User: The target is the TipAS antibiotic-recognition domain-containing protein from Actinomycetes.
Target sequence: MDVMLQGFNDAYEAEVVERWGRAAFEASNQWWHGKSVHQQLDWKSNAEALLTRWREIQEEGHEPDSVVAQEHAAVHLDWFAAIPGTPMHDGDEEKSAAMLLGAADQYESDPDFHLSFGGAAAARFAAAALRSHVQQH
Parent sequence, a nanobody numbered straight along its chain: QVQLVESGGGLVQPGGSLRLSCAASGSISSFTAMGWYRQAPGEQRESVASMLRRYSPLYADSVKGRFTISRDNAKNTVALQMNSLKPEDTAVYYCHAYDLRGGKYYEYWGQGTQVTVSS

Predicted starting complex, target first:
């Protein structure tokens, strides 16, 4: 299970702190617990849709640098930007690029993310598309 | 609910130009992406160009150097300048937008405008 599908609850403290620091965990965790149950379910449903769309694009045979893939990369970045404590939320371009490349590495290598994307091929495609986005911007 | 309305389609000779416009019923400044798809008879709908909120515009390889997408936030419009038109550009052109608000994903489509490139 990964934080993208489960939310920034207390169970993910160690992962979030390791990756982005305690201040980022405190911000995202407070934001998460500030949501109603309905709002948490909506967020999880949108996260599932985000990852499912990566699989659909990959299965349709699009290239990672195609318009459809890069549009979805922009949607993925806006998803991060909605989360307090991320550098995308704060407008820190250098740290945002670093975090996005780190996320791409996790999506490519971590079996929990492979499961969340619905397969390793979809996760690797998303990783390639996100890396392409960083190189072009 | 945002509505998207296309205009500017028509008949033009090969080598000619057209300018498509898409007007939104509300503010477009927060849209993650707003752009154009096209569909020719018997073909799948394909992406043509996209104006991204935070990044440089995207273009399909088939239109690079000939088409230019632009945005006017004051008028809530996105335009597609189409130059050096070819018969293969003949299609219905659809305005399309993505908006991610409060963690909720919204997708909008226009009704389409016909572009015909023929002698």
């Amino acid at each position: 299970m990964d934080v993208m599908l489960q939310g920034f609850n207390d169970a993910y403290e160690a992962e979030v702190v390791e990756r982005w620091g305690r201040a980022a965990f405190e911000a995202s965790n407070q934001w998460w617990h500030g949501k109603s149950v309905h709002q948490q379910l909506d967020w999880k449903s949108n996260a599932e849709a985000l990852l499912t769309r990566w699989r659909e694009i990959q299965e349709e045979g699009h290239e990672p640098d195609s318009v459809v893939a890069q549009e979805h990369a922009a949607v993925h970045l806006d998803w991060f930007a909605a989360i307090p404590g991320t550098p995308m939320h704060d407008g820190d371009e250098e740290k945002s690029a670093a975090m996005l490349l780190g996320a791409a590495d996790q999506y490519e290598s971590d079996p929990d993310f492979h499961l969340s994307f619905g397969g390793a091929a979809a996760a690797r495609f998303a990783a390639a598309a996100l890396r392409s986005h960083v190189q072009q911007h | 609910q945002v509505q998207l309305v296309e205009s500017g389609g028509g008949l033009v000779q090969p080598g000619g130009s057209l300018r498509l416009s898409c007007a939104a019923s509300g503010s477009i400044s927060s849209f993650t992406a707003m752009g154009w798809y096209r569909q020719a008879p018997g073909e799948q709908r394909e992406s043509v160009a996209s104006m991204l909120r935070r990044y440089s515009p995207l273009y399909a390889d088939s239109v690079k150097g000939r088409f230019t997408i632009s945005r006017d936030n004051a008028k809530n419009t996105v335009a597609l300048q189409m130059n050096s038109l070819k018969p293969e550009d003949t299609a219905v052109y659809y305005c399309h937008a993505y908006d991610l608000r409060g963690g909720k994903y919204y997708e909008y489509w226009g009704q389409g405008t016909q572009v015909t490139v023929s002698s």
Every structure here, and every gain, loss or neutral result, is a computational estimate rather than a measurement.

User: The first variant carries two mutations in CDR2, leucine 52 to arginine and arginine 54 to tryptophan. What do the old residues do, and how does the variant fare?

Advisor: In the parent sequence, Leu52 lies against Glu71 and Ala74 of the target, while Arg54 forms a salt bridge with the target's Asp78. The double mutation is predicted to impair binding severely, so the parent sequence stays as it was. The model gives no reliable placement for either new side chain. One likely factor is that tryptophan has no charge with which to pair with Asp78, but the two mutations are not separated here.

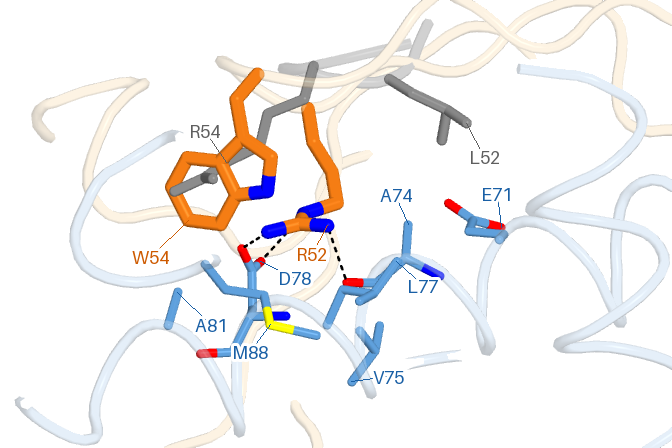
Leucine 52 to arginine and arginine 54 to tryptophan, with the old side chains gray, the new ones orange and target residues including Glu71, Ala74 and Asp78 blue. The close-ups each come from a single predicted structure, whose polar contacts are dashed; a bond that most other predictions lack is treated as absent in the text.

User: Next come serine 56 to isoleucine and leucine 58 to lysine, again both in CDR2. What is at stake there?

Advisor: Ser56 only grazes the target's His137. Leu58 does more, packing against Val67, Gln70 and Glu71 of the target. With both mutations in place, predicted affinity falls sharply, and the parent sequence is kept. The new side chains have no dependable modelled position, so there are no contacts to explain the loss. A lysine near Glu71 is reasonable on charge alone, which makes the result harder to assign to either mutation.

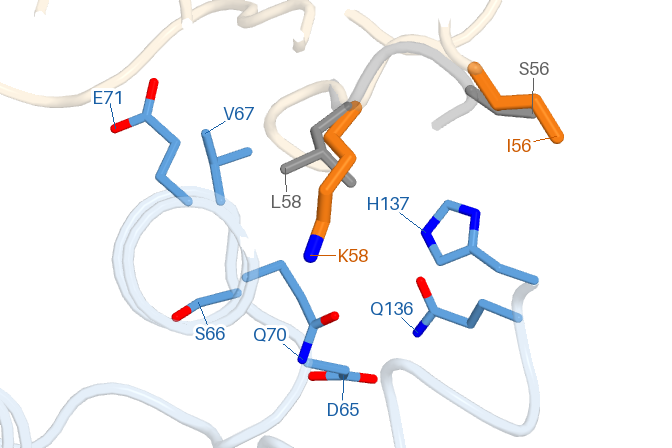
Serine 56 to isoleucine and leucine 58 to lysine, laid onto the earlier design's pose near the target's Val67, Gln70, Glu71 and His137.

User: What about serine 50 to lysine, a single mutation in CDR2?

Advisor: Ser50 is a small residue that both hydrogen-bonds to and packs against the target's Glu71. Lysine could in principle offer Glu71 an opposite charge. Even so, the mutation is predicted to impair binding by a large margin, and the parent sequence is unchanged. No trustworthy pose emerges for Lys50. Since the charge looks favorable, the likelier problem is size: lysine is much longer than serine.

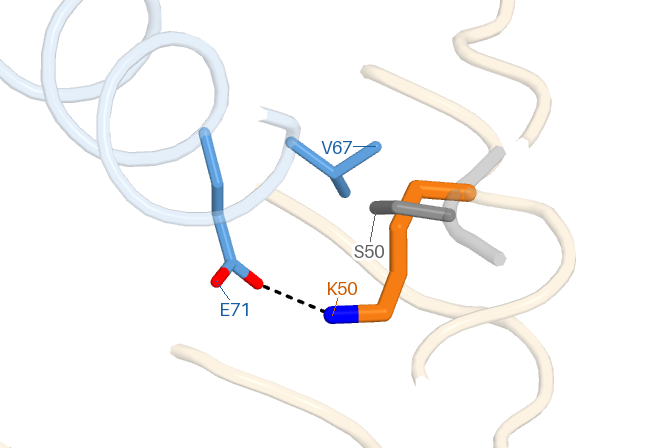
Serine 50 to lysine, with the target's Val67 and Glu71.

User: And serine 56 to threonine, which adds one methyl group?

Advisor: The old serine has only a marginal contact with the target's His137. Predicted affinity is essentially unchanged, and the parent sequence carries on. Thr56 touches His137 just as lightly, so a small change at a residue doing little work probably has little to alter.

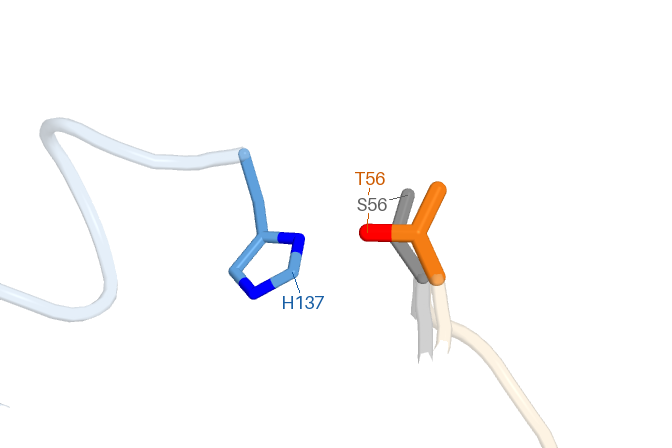
Serine 56 to threonine, with the target's His137.

User: Now CDR3: aspartate 99 to leucine. Does Asp99 touch the target at all?

Advisor: It has no steady contact with it. Still, the mutation is predicted to improve binding clearly, and this variant becomes the new parent sequence. Leu99 makes no steady contact either, so the change shows up elsewhere. The binder's Tyr105 now packs against the target's Arg53 and His72, whereas Tyr55 loses its packing on Ala74 and Gly103 loses a backbone hydrogen bond to Asn46. These mixed shifts don't settle the cause. Removing a negative charge from a binder that faces acidic residues such as Glu71 and Asp78 may help.

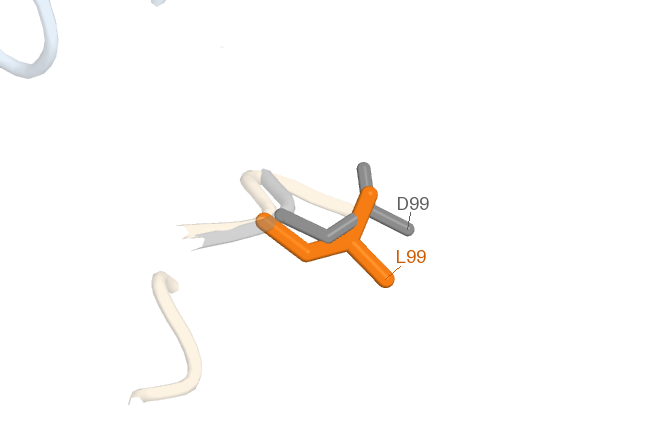
Aspartate 99 to leucine, with no target residue close enough to be drawn.

User: From that new parent sequence, lysine 104 is mutated to tyrosine. What does the lysine do?

Advisor: In the starting design Lys104 forms a salt bridge with the target's Asp42; in the current parent sequence it packs against Asn46. The variant is predicted to bind far more weakly, and the parent sequence is retained. This happens despite a fuller set of contacts: Tyr104 hydrogen-bonds to the backbone of Gln39 and packs on Asp42, Trp43 and Asn46. Tyr105 also shifts, leaving Arg53 of the target for Ala49 and Asn46, and Tyr55 regains Ala74. The contacts alone don't account for the loss, though giving up a positive charge near Asp42 is a plausible reason.

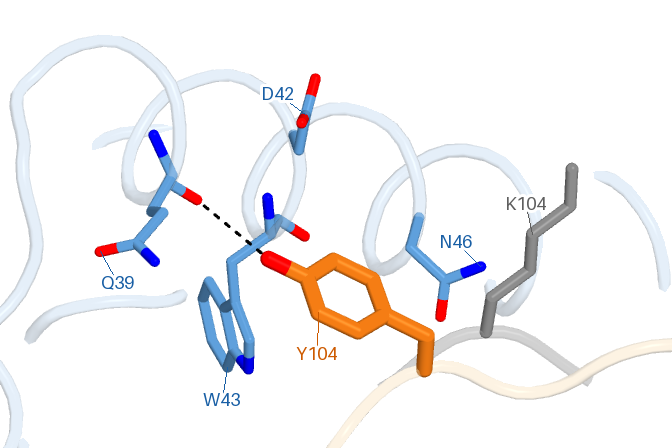
Lysine 104 to tyrosine, with the target's Gln39, Asp42, Trp43 and Asn46.

User: Back in CDR2, take leucine 52 to phenylalanine. Is there room for a ring?

Advisor: Leu52 now makes only light contact with the target's Glu71 and Ala74. The mutation is predicted to be neutral, leaving the parent sequence in place. Phe52 packs more fully, reaching Gln70 as well as Glu71 and Ala74, and Tyr55 returns to Ala74. In exchange, Leu58 lets go of Val67. Those gains and losses may roughly cancel.

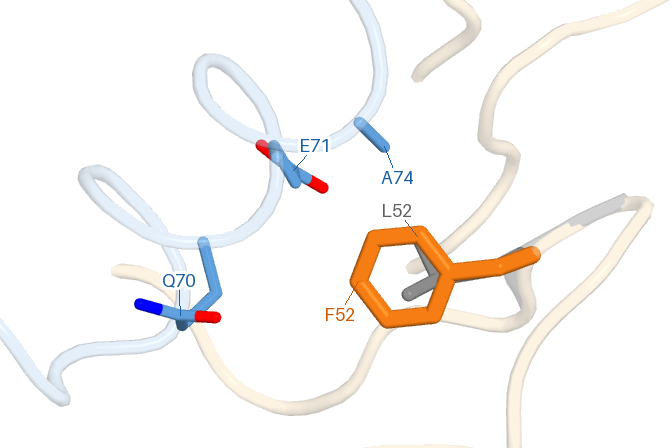
Leucine 52 to phenylalanine, with the target's Gln70, Glu71 and Ala74.

User: Then how does leucine 52 to tyrosine compare? It is the same ring plus a hydroxyl.

Advisor: The starting point is the same leucine, lightly touching Glu71 and Ala74. This time predicted affinity drops steeply, and the parent sequence remains. Tyr52 gets no confident placement. Because phenylalanine is tolerated here, the ring itself is unlikely to be the trouble; the added polar hydroxyl is the more probable culprit.

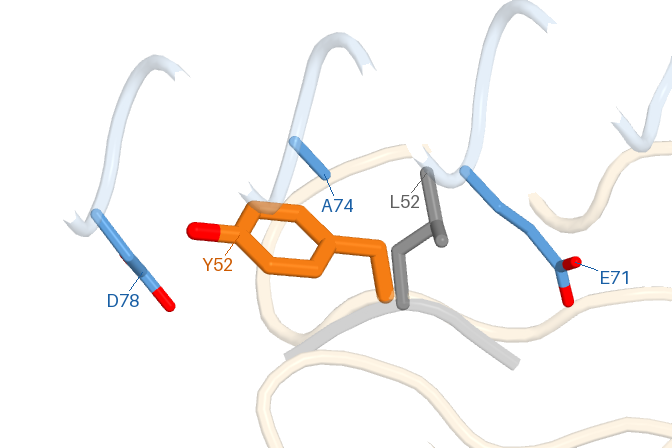
Leucine 52 to tyrosine, laid onto the earlier design's pose beside the target's Glu71, Ala74 and Asp78.

User: Glycine 102 to leucine puts a greasy side chain into CDR3. What does the glycine contribute?

Advisor: Gly102 makes a backbone hydrogen bond to the target's Asn46. The mutation is predicted to impair binding, plainly though not as drastically as the tyrosine at 52, so the parent sequence holds. Leu102 merely brushes Asp42, and the hydrogen bond is gone. Nearby, Leu100 loses its packing on Asp78 and Trp79, and Lys104 loses Asn46; Tyr55 picks up Ala74. The bulk of leucine probably disturbs this part of CDR3.

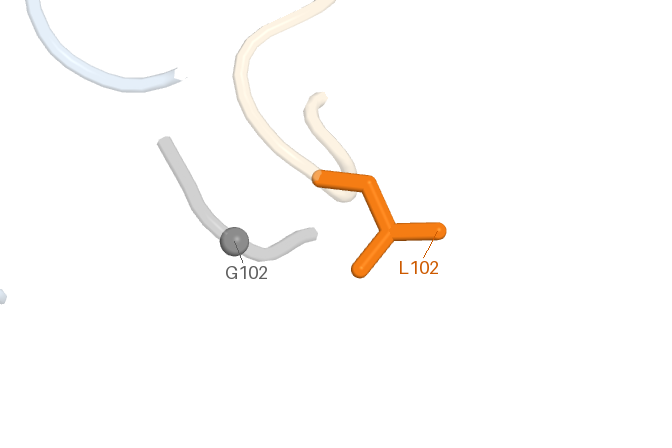
Glycine 102 to leucine, with no target residue close enough to be drawn.

User: The next variant pairs leucine 52 to tryptophan with glycine 103 to alanine. What do those two positions hold?

Advisor: Both contacts are light: Leu52 with the target's Glu71 and Ala74, Gly103 with Asn46 and Trp79. The pair is predicted to impair binding heavily, and the parent sequence is not replaced. Neither new residue is placed with confidence. Tryptophan's size is a possible cause, but the alanine came with it, so the blame can't be assigned.

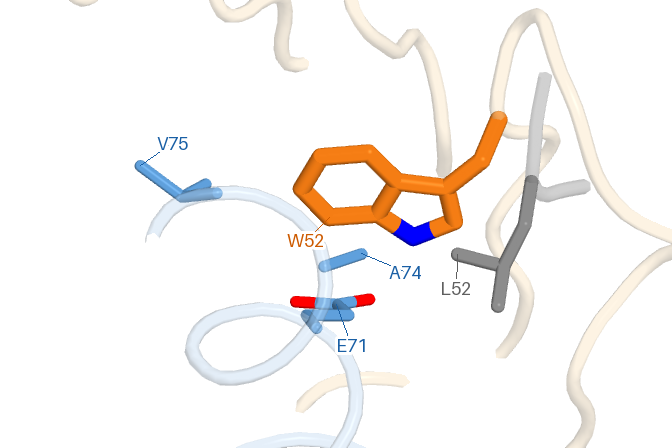
Leucine 52 to tryptophan, with the target's Glu71, Ala74 and Val75.

User: What if arginine 54 becomes lysine while lysine 104 becomes aspartate?

Advisor: Arg54 holds its salt bridge to the target's Asp78, and Lys104 packs against Asn46. Predicted affinity falls by a wide margin, and the parent sequence stands. Lys54 keeps the salt bridge, and Asp104 hydrogen-bonds to Asn46. Leu100 adds Val75 and Tyr105 adds Ala49, while Tyr37 loses Val68. With the salt bridge intact, suspicion leans toward the negative charge now placed near Asp42, although this variant doesn't isolate it.

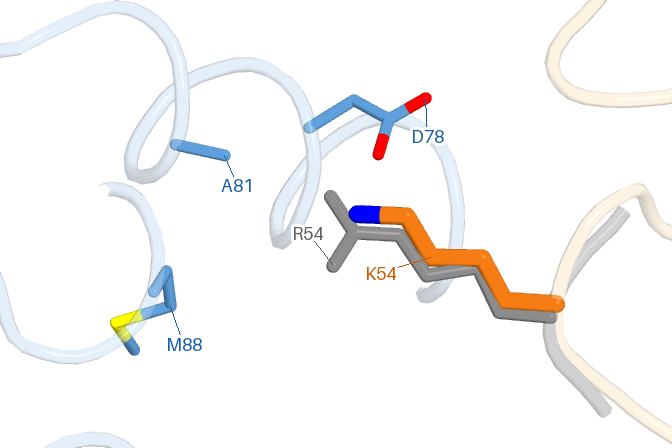
Arginine 54 to lysine, with the target's Asp78, Ala81 and Met88.

User: Consider tyrosine 55 to phenylalanine, which only removes a hydroxyl. Does that matter?

Advisor: Tyr55 packs against the target's Leu77, His133 and His137. Removing its hydroxyl is predicted to make no real difference, and the parent sequence continues. Phe55 packs on the same three residues, which suggests that the hydroxyl contributes little.

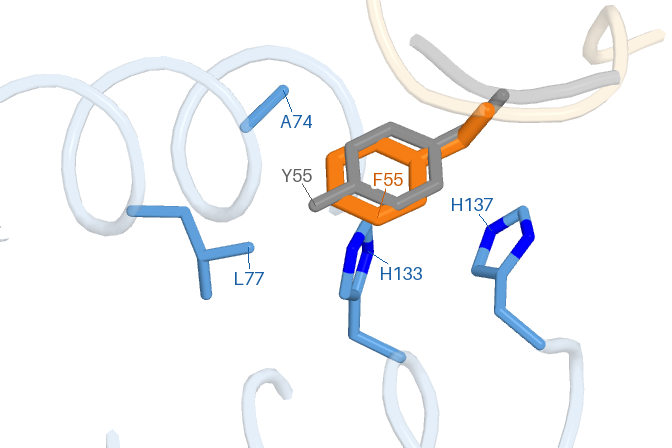
Tyrosine 55 to phenylalanine, with the target's Ala74, Leu77, His133 and His137.

User: And tyrosine 55 to glycine, which removes the whole side chain?

Advisor: That gives up the packing on Leu77, His133 and His137, and Gly55 makes no steady contact in its place. Yet the mutation is predicted to improve binding clearly, and the variant becomes the parent sequence. The contacts don't explain this gain. At most, they suggest that the aromatic packing was not worth much, perhaps because a large side chain crowded this spot.

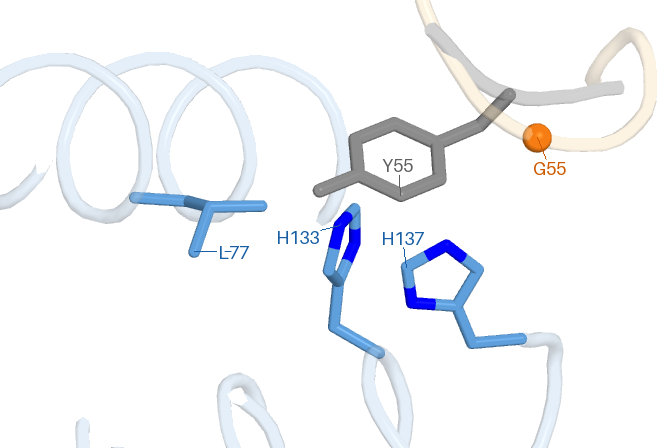
Tyrosine 55 to glycine, with the target's Leu77, His133 and His137.

User: With glycine at 55, serine 56 is mutated to lysine. Does a long, charged side chain find a partner?

Advisor: Ser56 has no steady contact with the target in this parent sequence. Predicted affinity stays about level, so the parent sequence is not changed. Lys56 just reaches Gln136 and His137, while Arg54 gains packing on Leu77 and a backbone hydrogen bond to His137. The lysine's own contacts are faint, which fits a neutral result.

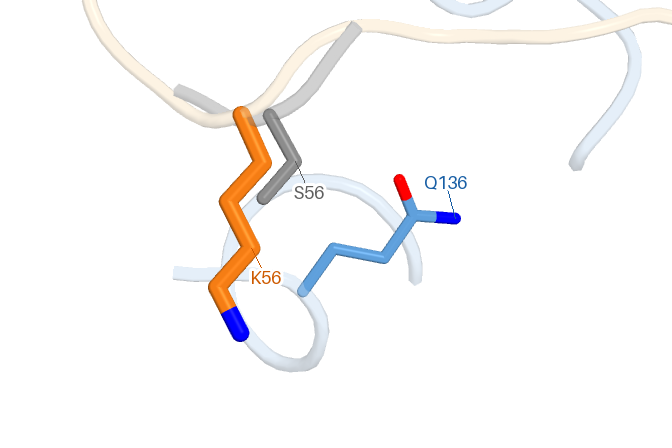
Serine 56 to lysine, with the target's Gln136.

User: One more pair: leucine 58 to arginine in CDR2 and tyrosine 105 to leucine in CDR3. What do they replace?

Advisor: Leu58 packs on the target's Val67 and Gln70, and Tyr105 on Arg53, His72 and Val75. Together the mutations are predicted to improve binding clearly, and the variant is carried forward as the parent sequence. Arg58 keeps the packing on Val67 and Gln70 and adds hydrogen bonds to Gln70, His133 and Gln136. Leu105 keeps only Val75. Arg54 gains Leu77 and a backbone hydrogen bond to His133, and Ser56 hydrogen-bonds to the backbone of Gln136. The new polar contacts of Arg58 are a likely source of the gain, but the share owed to Leu105 is unknown.

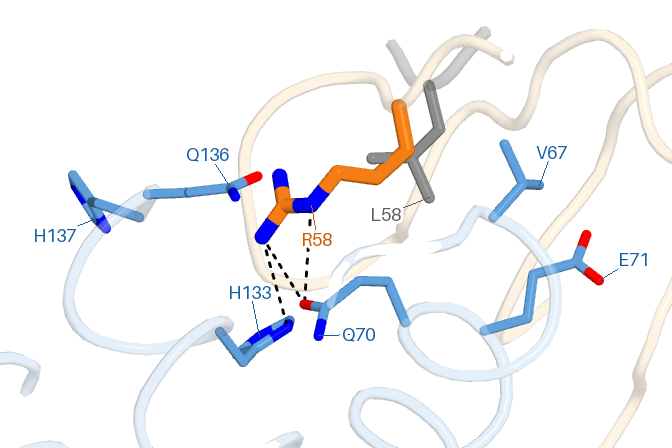
Leucine 58 to arginine, with the target's Val67, Gln70, Glu71, His133, Gln136 and His137.

User: Which design comes out best overall?

Advisor: The last one, which joins aspartate 99 to leucine, tyrosine 55 to glycine, leucine 58 to arginine and tyrosine 105 to leucine. It is predicted to bind far better than the starting design.
Final sequence: QVQLVESGGGLVQPGGSLRLSCAASGSISSFTAMGWYRQAPGEQRESVASMLRRGSPRYADSVKGRFTISRDNAKNTVALQMNSLKPEDTAVYYCHAYLLRGGKLYEYWGQGTQVTVSS

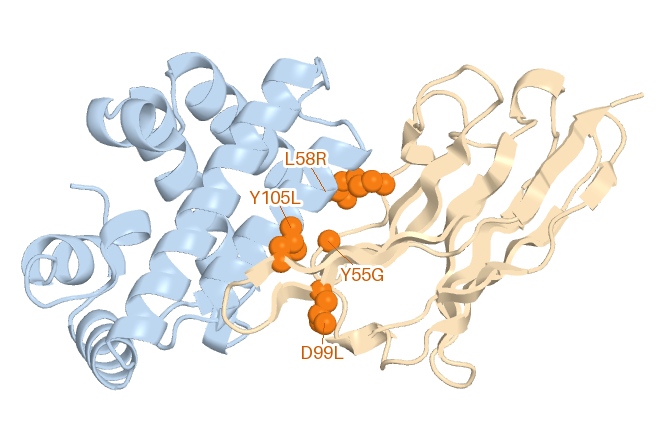
The whole final complex, with the target pale blue, the binder pale orange and the side chains that differ from the starting design shown as orange spheres.

User: So what does this target want from a binder?

Advisor: The predictions favor a binder that answers the target's acidic residues with well-placed polar and positive groups, and fills the spaces between with modest nonpolar side chains. Around Asp78, that means Thr32 with a hydrogen bond and Arg53 and Arg54 with salt bridges. At Glu71, Tyr37 and Ser50 supply hydrogen bonds, and position 50 seems to need a small residue, since lysine there is predicted to be very costly.

Position 52 favors a nonpolar side chain: leucine and phenylalanine score alike, tyrosine does much worse, and arginine and tryptophan fail only in company with other mutations. At 58, arginine looks promising because it reaches Gln70, His133 and Gln136, though it was tried only alongside leucine 105. Lysine at 58 failed beside isoleucine 56, so positive charge alone is no guarantee.

In CDR3, Leu100 packs on Asp78 and Trp79, and Tyr98 on Glu71 and Val75. Lysine is the best choice seen at 104, near Asp42 and Asn46; tyrosine is predicted to be much worse, and aspartate fares badly in a pair. Glycine suits 102 better than leucine does, and leucine suits 99 better than aspartate, even without touching the target.

Two positions warn against judging by contacts alone. At 55, glycine is predicted to beat tyrosine despite touching nothing steadily, while phenylalanine merely matches it. At 56, serine, threonine and lysine come out about equal. What to avoid, then, is bulk at 50 or 102, a hydroxyl on the ring at 52, and loss of the positive charge at 104.